# Nanobody design against Chlamydiia FlbD

Target, the flagellar protein FlbD from Chlamydiia: MIRLTKFTGEEFFLNPDTVKSIEDVGDTVLTLVTGERLLIQESPEKFRKMFIAYKKELYMSALVSPDVPNMMAVQAGHGESNGH

Starting nanobody, numbered sequentially rather than by an antibody scheme: DVQLVESGGGLVQAGGSLRVSCAASGRNARFLIMGWFRQAPGKEREFVAAIDVQLGTTYYADSVKGRFTISRDSAKNTVYLQMNSLKPEDTAVYYCAAGYGTRPGRPDLRDLYDYWGQGTQVTVSS

The predicted pose of the binder on its target:
């Protein structure tokens, strides 16, 4: 989950994997895979950085977990290569 | 800081026409959806029409389809509702509404609309 800000200033949490696209059309428009669209205060570049940071945090957590090897680990030593 | 101001309401005879307008102003008056709801005395507020500001798609309640036309002047950030073939049952306070989000096929959801105008009275006499 990442924290975003609606155009009203209200904060909300979003699963960034539900995002289909993000556009700057004078304002930032977020399009979800459901077809829902909303205006947010964060720029597309800031969202991109937040999404990358979110993914990096997940991989770092999985790398320090001895029971659940992560598919994005540099070494895929478990024959699974991913988190499926 | 966002204001929606309706105008153009009034008294009109059944079968007549009226155009109401809604001017949006303020720092964050850039929306994804703008529309009209109405409320008759003793009834719940009901959806009338909406326009997707970016796609230009228009939506209408079944009760007004074919009689009412929603349009937008992009230069003035103003939305209009042209009401033709008016009936006494169209008598209501007409509220302009605007929002920062959309949901496919559900322009009637009041939660999509973040700002509401004060309303303009439309009275259709028989």
């Amino acid at each position: 989950m990442i924290r975003l800000t609606k155009f009203t200033g209200e904060e909300f949490f979003l699963n960034p994997d539900t995002v289909k696209s993000i556009e700057d059309v004078g304002d930032t428009v977020l399009t979800l895979v459901t077809g829902e669209r909303l205006l947010i205060q964060e720029s597309p570049e800031k969202f991109r950085k937040m999404f990358i940071a979110y993914k990096k945090e997940l991989y770092m957590s999985a790398l320090v977990s001895p029971d659940v090897p992560n598919m994005m680990a540099v070494q895929a030593g478990h024959g699974e290569s991913n988190g499926h | 800081d966002v204001q929606l101001v309706e105008s153009g309401g009034g008294l009109v005879q059944a079968g007549g026409s009226l155009r109401v307008s809604c001017a949006a102003s303020g720092r964050n008056a850039r929306f994804l959806i703008m529309g009209w709801f109405r409320q008759a005395p003793g009834k719940e507020r009901e959806f009338v029409a909406a326009i997707d500001v970016q796609l230009g798609t228009t939506y209408y309640a079944d009760s007004v389809k074919g009689r009412f036309t929603i349009s937008r002047d992009s230069a003035k950030n103003t939305v209009y509702l042209q009401m033709n073939s008016l009936k006494p049952e169209d008598t209501a306070v007409y509220y302009c509404a605007a929002g920062y989000g959309t949901r496919p096929g559900r322009p009637d959801l009041r939660d999509l609309y973040d700002y509401w105008g004060q309303g303009t009275q439309v009275t259709v006499s028989s």

All structures and binding outcomes described here were computed, not measured.

## 1. L55F

The binder's L55, in CDR2, lay against target R37. With phenylalanine there, the mutant was predicted to bind more tightly than the starting design and became the baseline. F55 touched the same arginine, and its flat aromatic ring probably suited the planar guanidinium group better than leucine did.

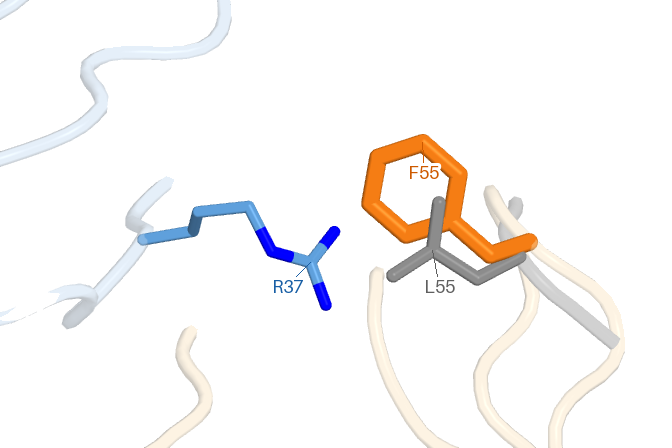
L55F beside target R37, with the old side chain gray, the new one orange and the target blue. Throughout, dashed lines are the polar contacts of just the one model drawn; some don't hold up in repeat predictions, and the text doesn't count them.

## 2. R103W

In CDR3, R103 rested on target E36 and formed a salt bridge with it. Tryptophan was expected to reduce affinity greatly, and the mutant could not be placed reliably on the target. Losing the positive charge opposite E36 was a likely cause, though the bulky ring may have contributed.

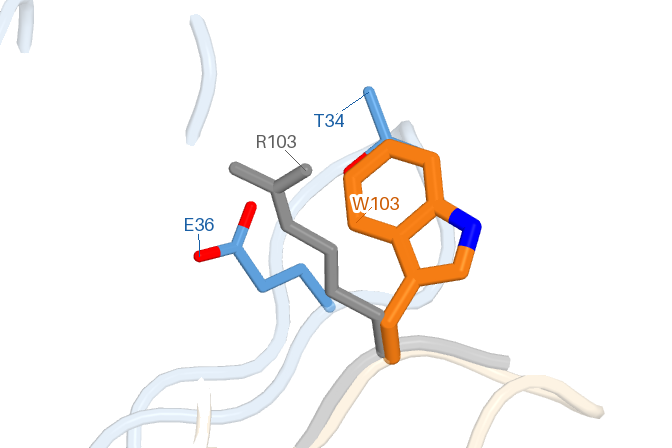
R103W with target T34 and E36.

## 3. Y100W

Y100 in CDR3 contacted target F7, T8 and L39, and its backbone was hydrogen-bonded to that of L39. The tryptophan mutant was predicted to bind more weakly than the baseline. W100 kept the backbone bond and the contacts with T8 and L39, but touched target K6 instead of F7. The larger ring may have fitted this patch less well.

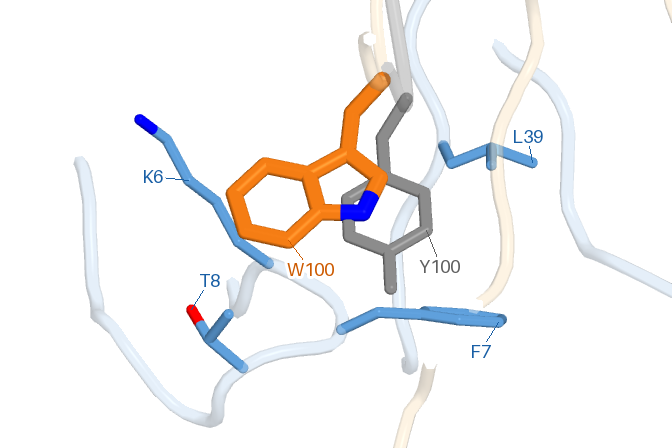
Y100W among target K6, F7, T8 and L39.

## 4. R30K/Q54F/R103Q/D114R

R30 in CDR1 touched target F7 and paired with D27, while Q54 in CDR2 hydrogen-bonded to target E23 and R37. In CDR3, R103 paired with target E36 and D114 lay against T8. Together, these mutations were expected to reduce affinity sharply, and no dependable binding arrangement emerged. Glutamine lacked the charge for E36, and phenylalanine could not replace the side-chain hydrogen bonds of Q54, but neither mutation could be blamed alone.

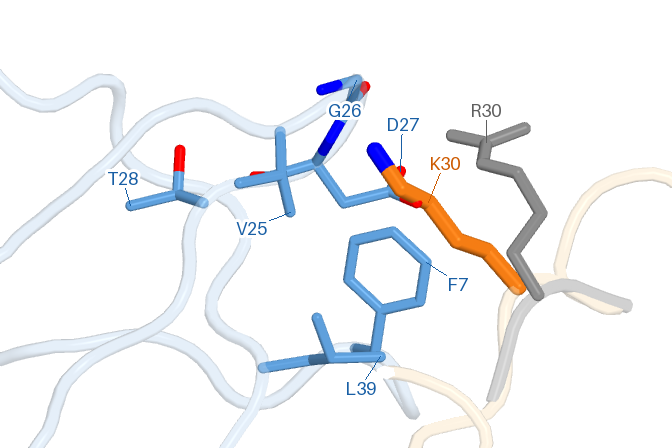
R30K, with the mutant laid onto the baseline pose, near target F7, D27 and L39.

## 5. Y100R/T102Q/R103Y/Y115Q

All four mutations fell in CDR3. Y100 covered target F7, T8 and L39, T102 made backbone and additional hydrogen bonds to target R37, R103 paired with E36, and Y115 grazed T8. Predicted binding was far weaker than for the baseline, and the mutant's position on the target was uncertain. Losing both the aromatic ring at 100 and the charge at 103 was a plausible explanation.

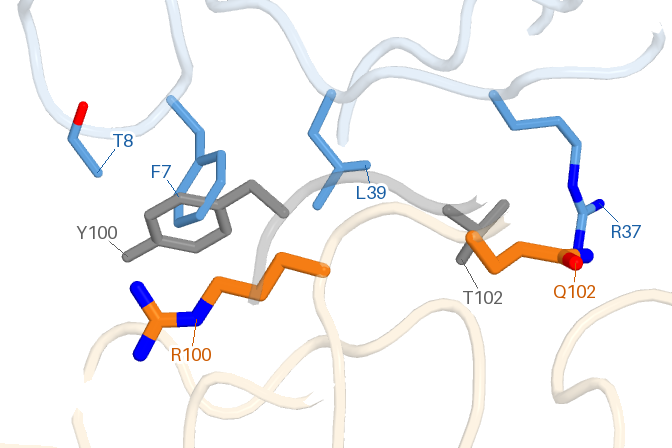
Y100R and T102Q with target F7, T8, R37 and L39.

## 6. R30N/D52E/Q54H/T102W

The binder's R30 formed a salt bridge with target D27. D52 in CDR2 formed another with target R37, which also hydrogen-bonded to Q54 and T102. This mutant was predicted to bind much more weakly, with no trustworthy model of the complex. It removed the charge facing D27 and altered several partners of R37 at once, either of which could have been responsible.

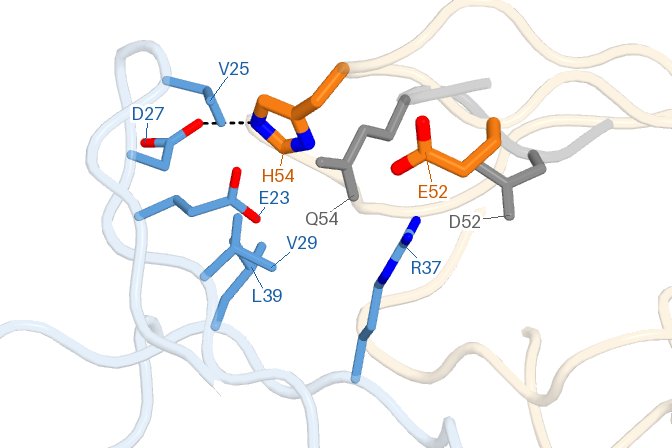
Q54H and D52E near target E23, V29 and R37.

## 7. D52N/Q54L/Y100N/T102F

D52, Q54 and T102 all made polar contacts with target R37, and Y100 sat on target F7, T8 and L39. A large reduction in affinity was expected, and the binding geometry could not be established. Neutralizing D52 while stripping polar groups from 54 and 102 probably left R37 poorly matched, although the lost tyrosine ring may have mattered as much.

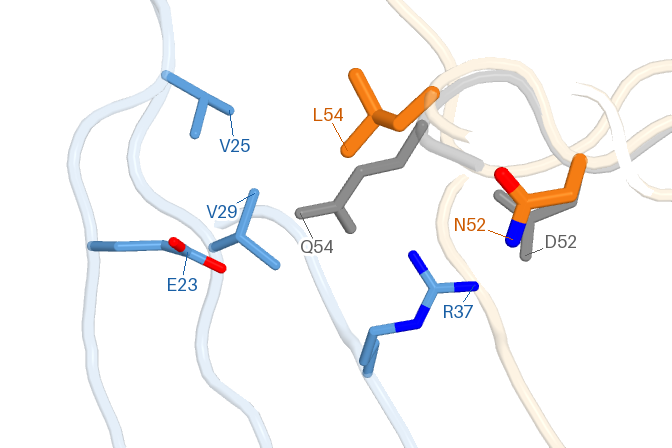
Q54L and D52N, with the mutant laid onto the baseline pose, near target E23, V29 and R37.

## 8. N28L/T102V/R110E/D114Y

N28 in CDR1 touched target F7. In CDR3, T102 hydrogen-bonded to target R37, D114 touched T8, and R110 made no lasting contact. The combination was expected to enhance affinity, and all four mutations entered the baseline.

L28 lay against F7 and Y114 against T8, while E110 remained out of contact. V102, similar in shape to threonine, kept the backbone bond to R37 and exchanged the additional hydrogen bond for packing. Better nonpolar contact may have explained the gain, but the individual contributions were not separated.

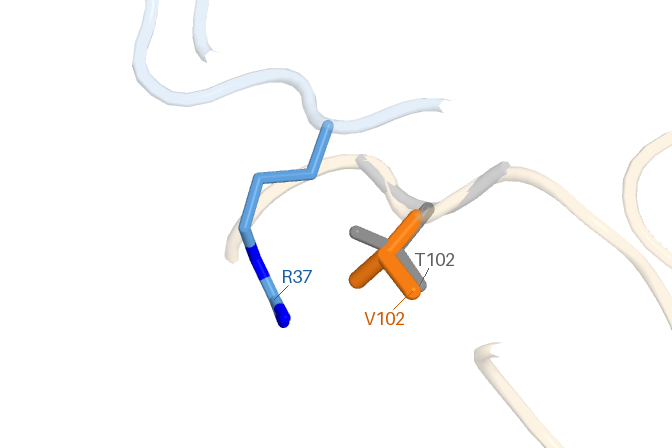
T102V beside target R37.

## 9. P104Q

P104 in CDR3 nestled against target G35 and E36. With glutamine in its place, the mutant was predicted to bind more weakly. Q104 only brushed target T34 and G35, suggesting that a long, flexible side chain could not reproduce the close fit of the proline ring.

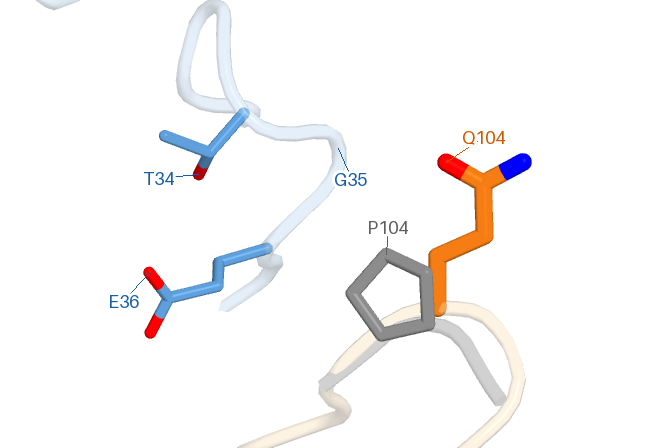
P104Q with target T34, G35 and E36.

## 10. P104S

The same proline, on target G35 and E36, was replaced by serine. This too was expected to reduce affinity. S104 made only glancing contact with G35, and a contact gained between the binder's L32 and target V29 did not compensate. Since both a long and a short polar residue fell short, proline probably contributed through its ring and its restraint of the loop.

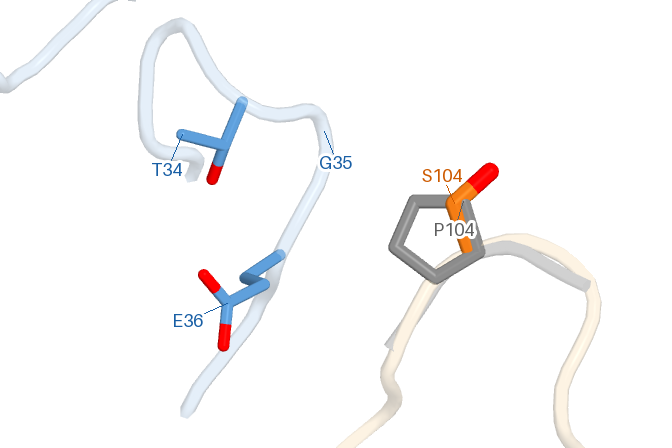
P104S with target T34, G35 and E36.

## 11. Y115V

Y115, at the end of CDR3, had no persistent contact with the target in the baseline. The valine mutant was predicted to bind more tightly and was carried forward as the new baseline. V115 made no persistent contact either, so the contacts did not explain the gain. An indirect effect on loop shape was possible.

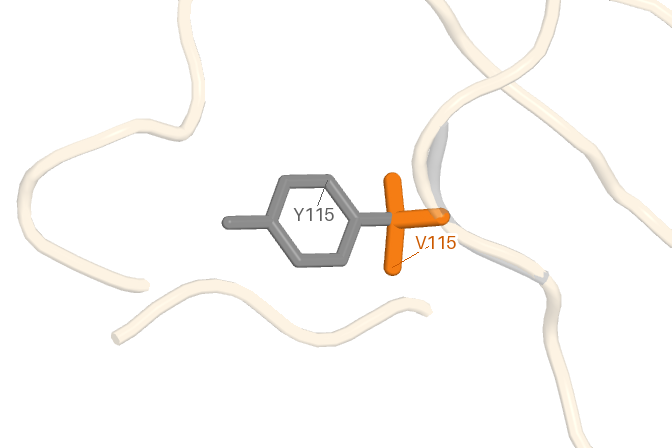
Y115V, with the old binder laid onto the new pose and no target residue close enough to draw.

## 12. L28Y

The binder's L28 rested on target F7. Tyrosine at this position was expected to reduce affinity. Y28 reached both F7 and T8, so a wider contact was not necessarily a better one. Its rigid ring and polar hydroxyl may have suited the site less well than leucine.

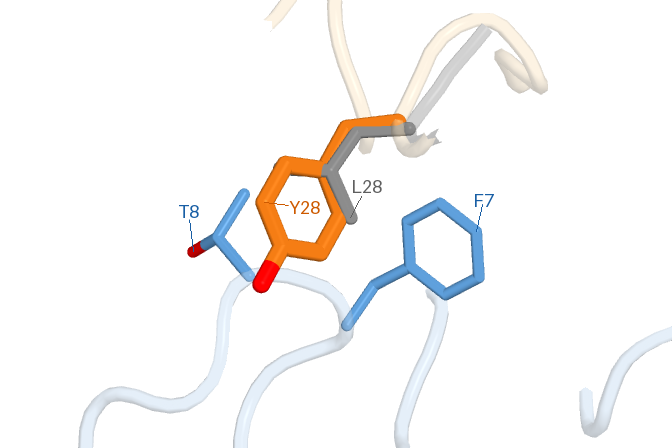
L28Y beside target F7 and T8.

## 13. Y100W

This mutation was revisited in the updated baseline, where Y100 still contacted target F7, T8 and L39. This time the mutant was predicted to bind far more weakly. W100 retained those contacts and the backbone bond to L39, but the binder's Y114 lost its contact with T8. The larger ring may have crowded Y114, which had been an aspartate in mutant 3.

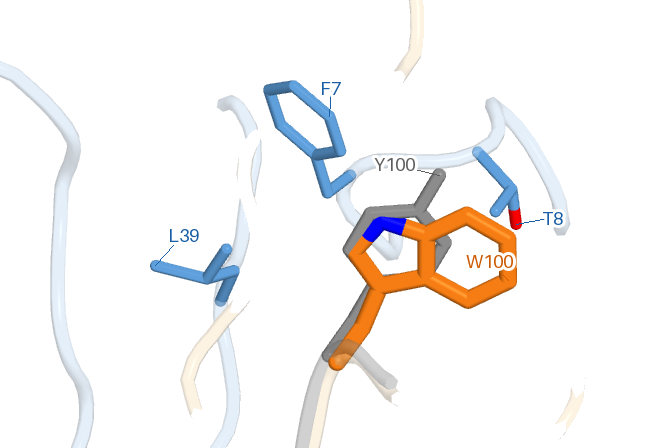
Y100W among target F7, T8 and L39.

## 14. L28F/R30W/L32I/Y113E

In CDR1, L28 and R30 touched target F7, R30 also paired with D27, and L32 lay across target R37, L38 and L39. Y113 in CDR3 had no stable target contact. These mutations were expected to reduce affinity severely, and the complex could not be modelled with confidence. The missing charge at 30, added aromatic bulk near F7 and altered branching at 32 were all possible causes.

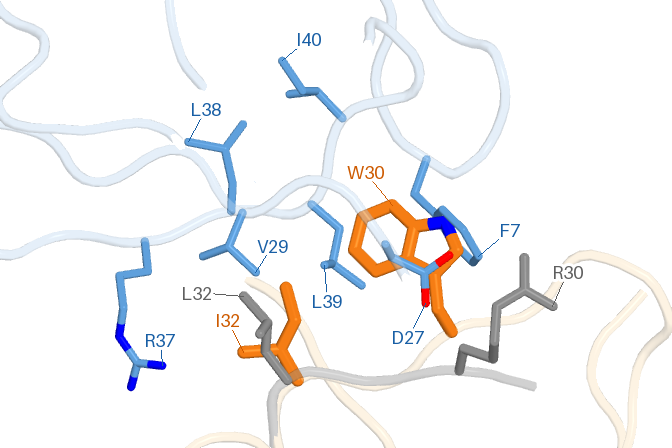
R30W and L32I, with the mutant laid onto the baseline pose, near target F7, D27, R37, L38 and L39.

## 15. L28A

L28, the binder's neighbor of target F7, was shortened to alanine. Weaker binding was predicted. A28 scarcely reached F7, and together with the tyrosine result, this suggested that the site preferred a medium-sized nonpolar side chain.

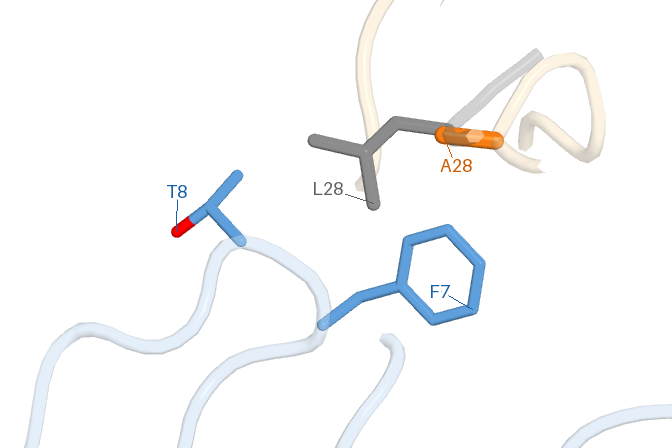
L28A beside target F7 and T8.

## 16. E110S

E110 in CDR3 had no sustained contact with the target. Serine was expected to leave affinity essentially unchanged, and the baseline kept glutamate. S110 also stayed out of contact, implying that the negative charge introduced in mutant 8 mattered little.

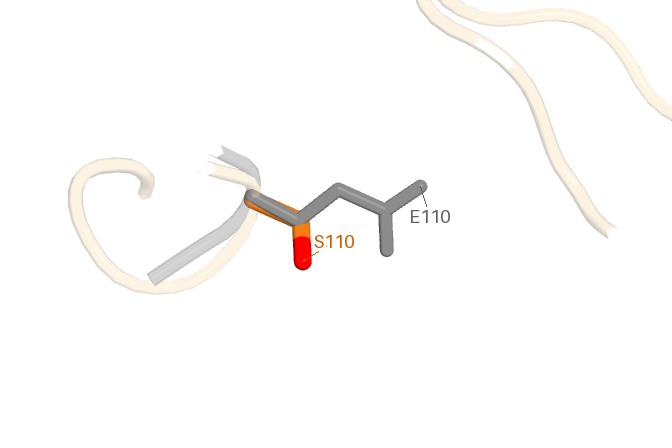
E110S, with no target residue close enough to draw.

## 17. D52W

The binder's D52 formed a salt bridge with target R37. The tryptophan mutant was predicted to bind much more weakly and had no credible binding position. A small acid had given way to a large neutral ring, so lost charge pairing, crowding or both were likely responsible.

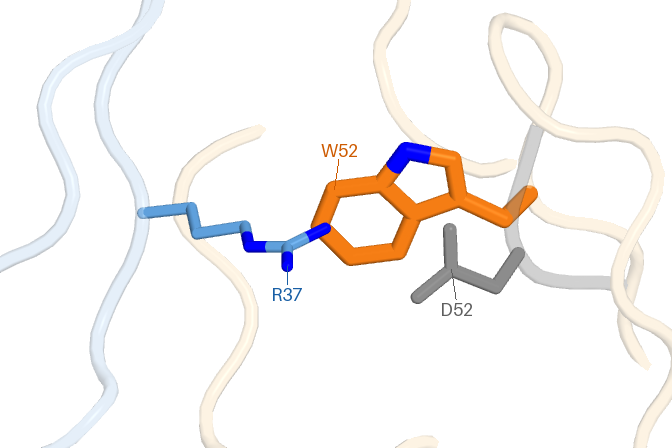
D52W beside target R37.

## The best design

Mutant 11 was the best overall, combining N28L/L55F/T102V/R110E/D114Y/Y115V. It was predicted to bind far more tightly than the starting nanobody, with a confidently modelled interface.

Final sequence: DVQLVESGGGLVQAGGSLRVSCAASGRLARFLIMGWFRQAPGKEREFVAAIDVQFGTTYYADSVKGRFTISRDSAKNTVYLQMNSLKPEDTAVYYCAAGYGVRPGRPDLEDLYYVWGQGTQVTVSS

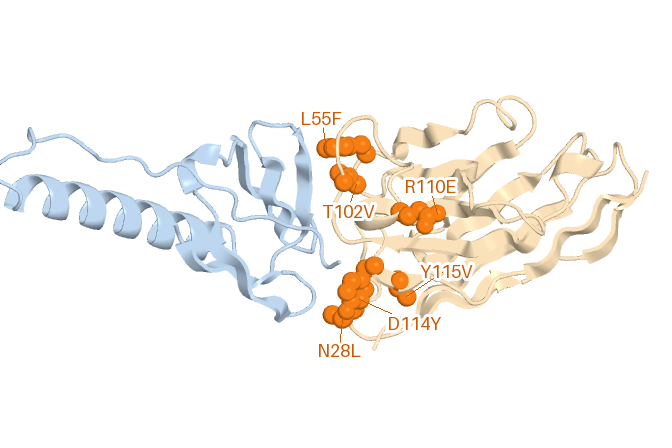
The final complex, with the target pale blue, the binder pale orange and side chains that differ from the start as orange spheres.

## What the predictions favored against FlbD

The predictions favored a binder whose CDR3 made backbone hydrogen bonds, through positions 100 and 102, to the target strand bearing R37 and L39. Target R37 was the hub. The best design met it with an acid at 52, a hydrogen-bonding glutamine at 54, an aromatic ring at 55, leucine at 32 and a compact valine at 102. Binder arginines at 30 and 103 paired with target D27 and E36, respectively.

Around target F7 and T8, fit appeared to matter more than bulk. The favored binder residues were leucine at 28 and tyrosine at 100, with another tyrosine at 114. Proline suited position 104, against target G35 and E36. Without steady target contact, valine was preferred to tyrosine at 115, while 110 accepted glutamate or serine. The evidence for the choices at 30, 32, 54, 102 and 114 was less direct, because they changed only in combinations.

The predictions argued against tryptophan at 52, 100 or 103, alanine or tyrosine at 28, and glutamine or serine at 104. Every mutant that altered the binder's salt-bridging R30, D52 or R103 was predicted to bind far more weakly.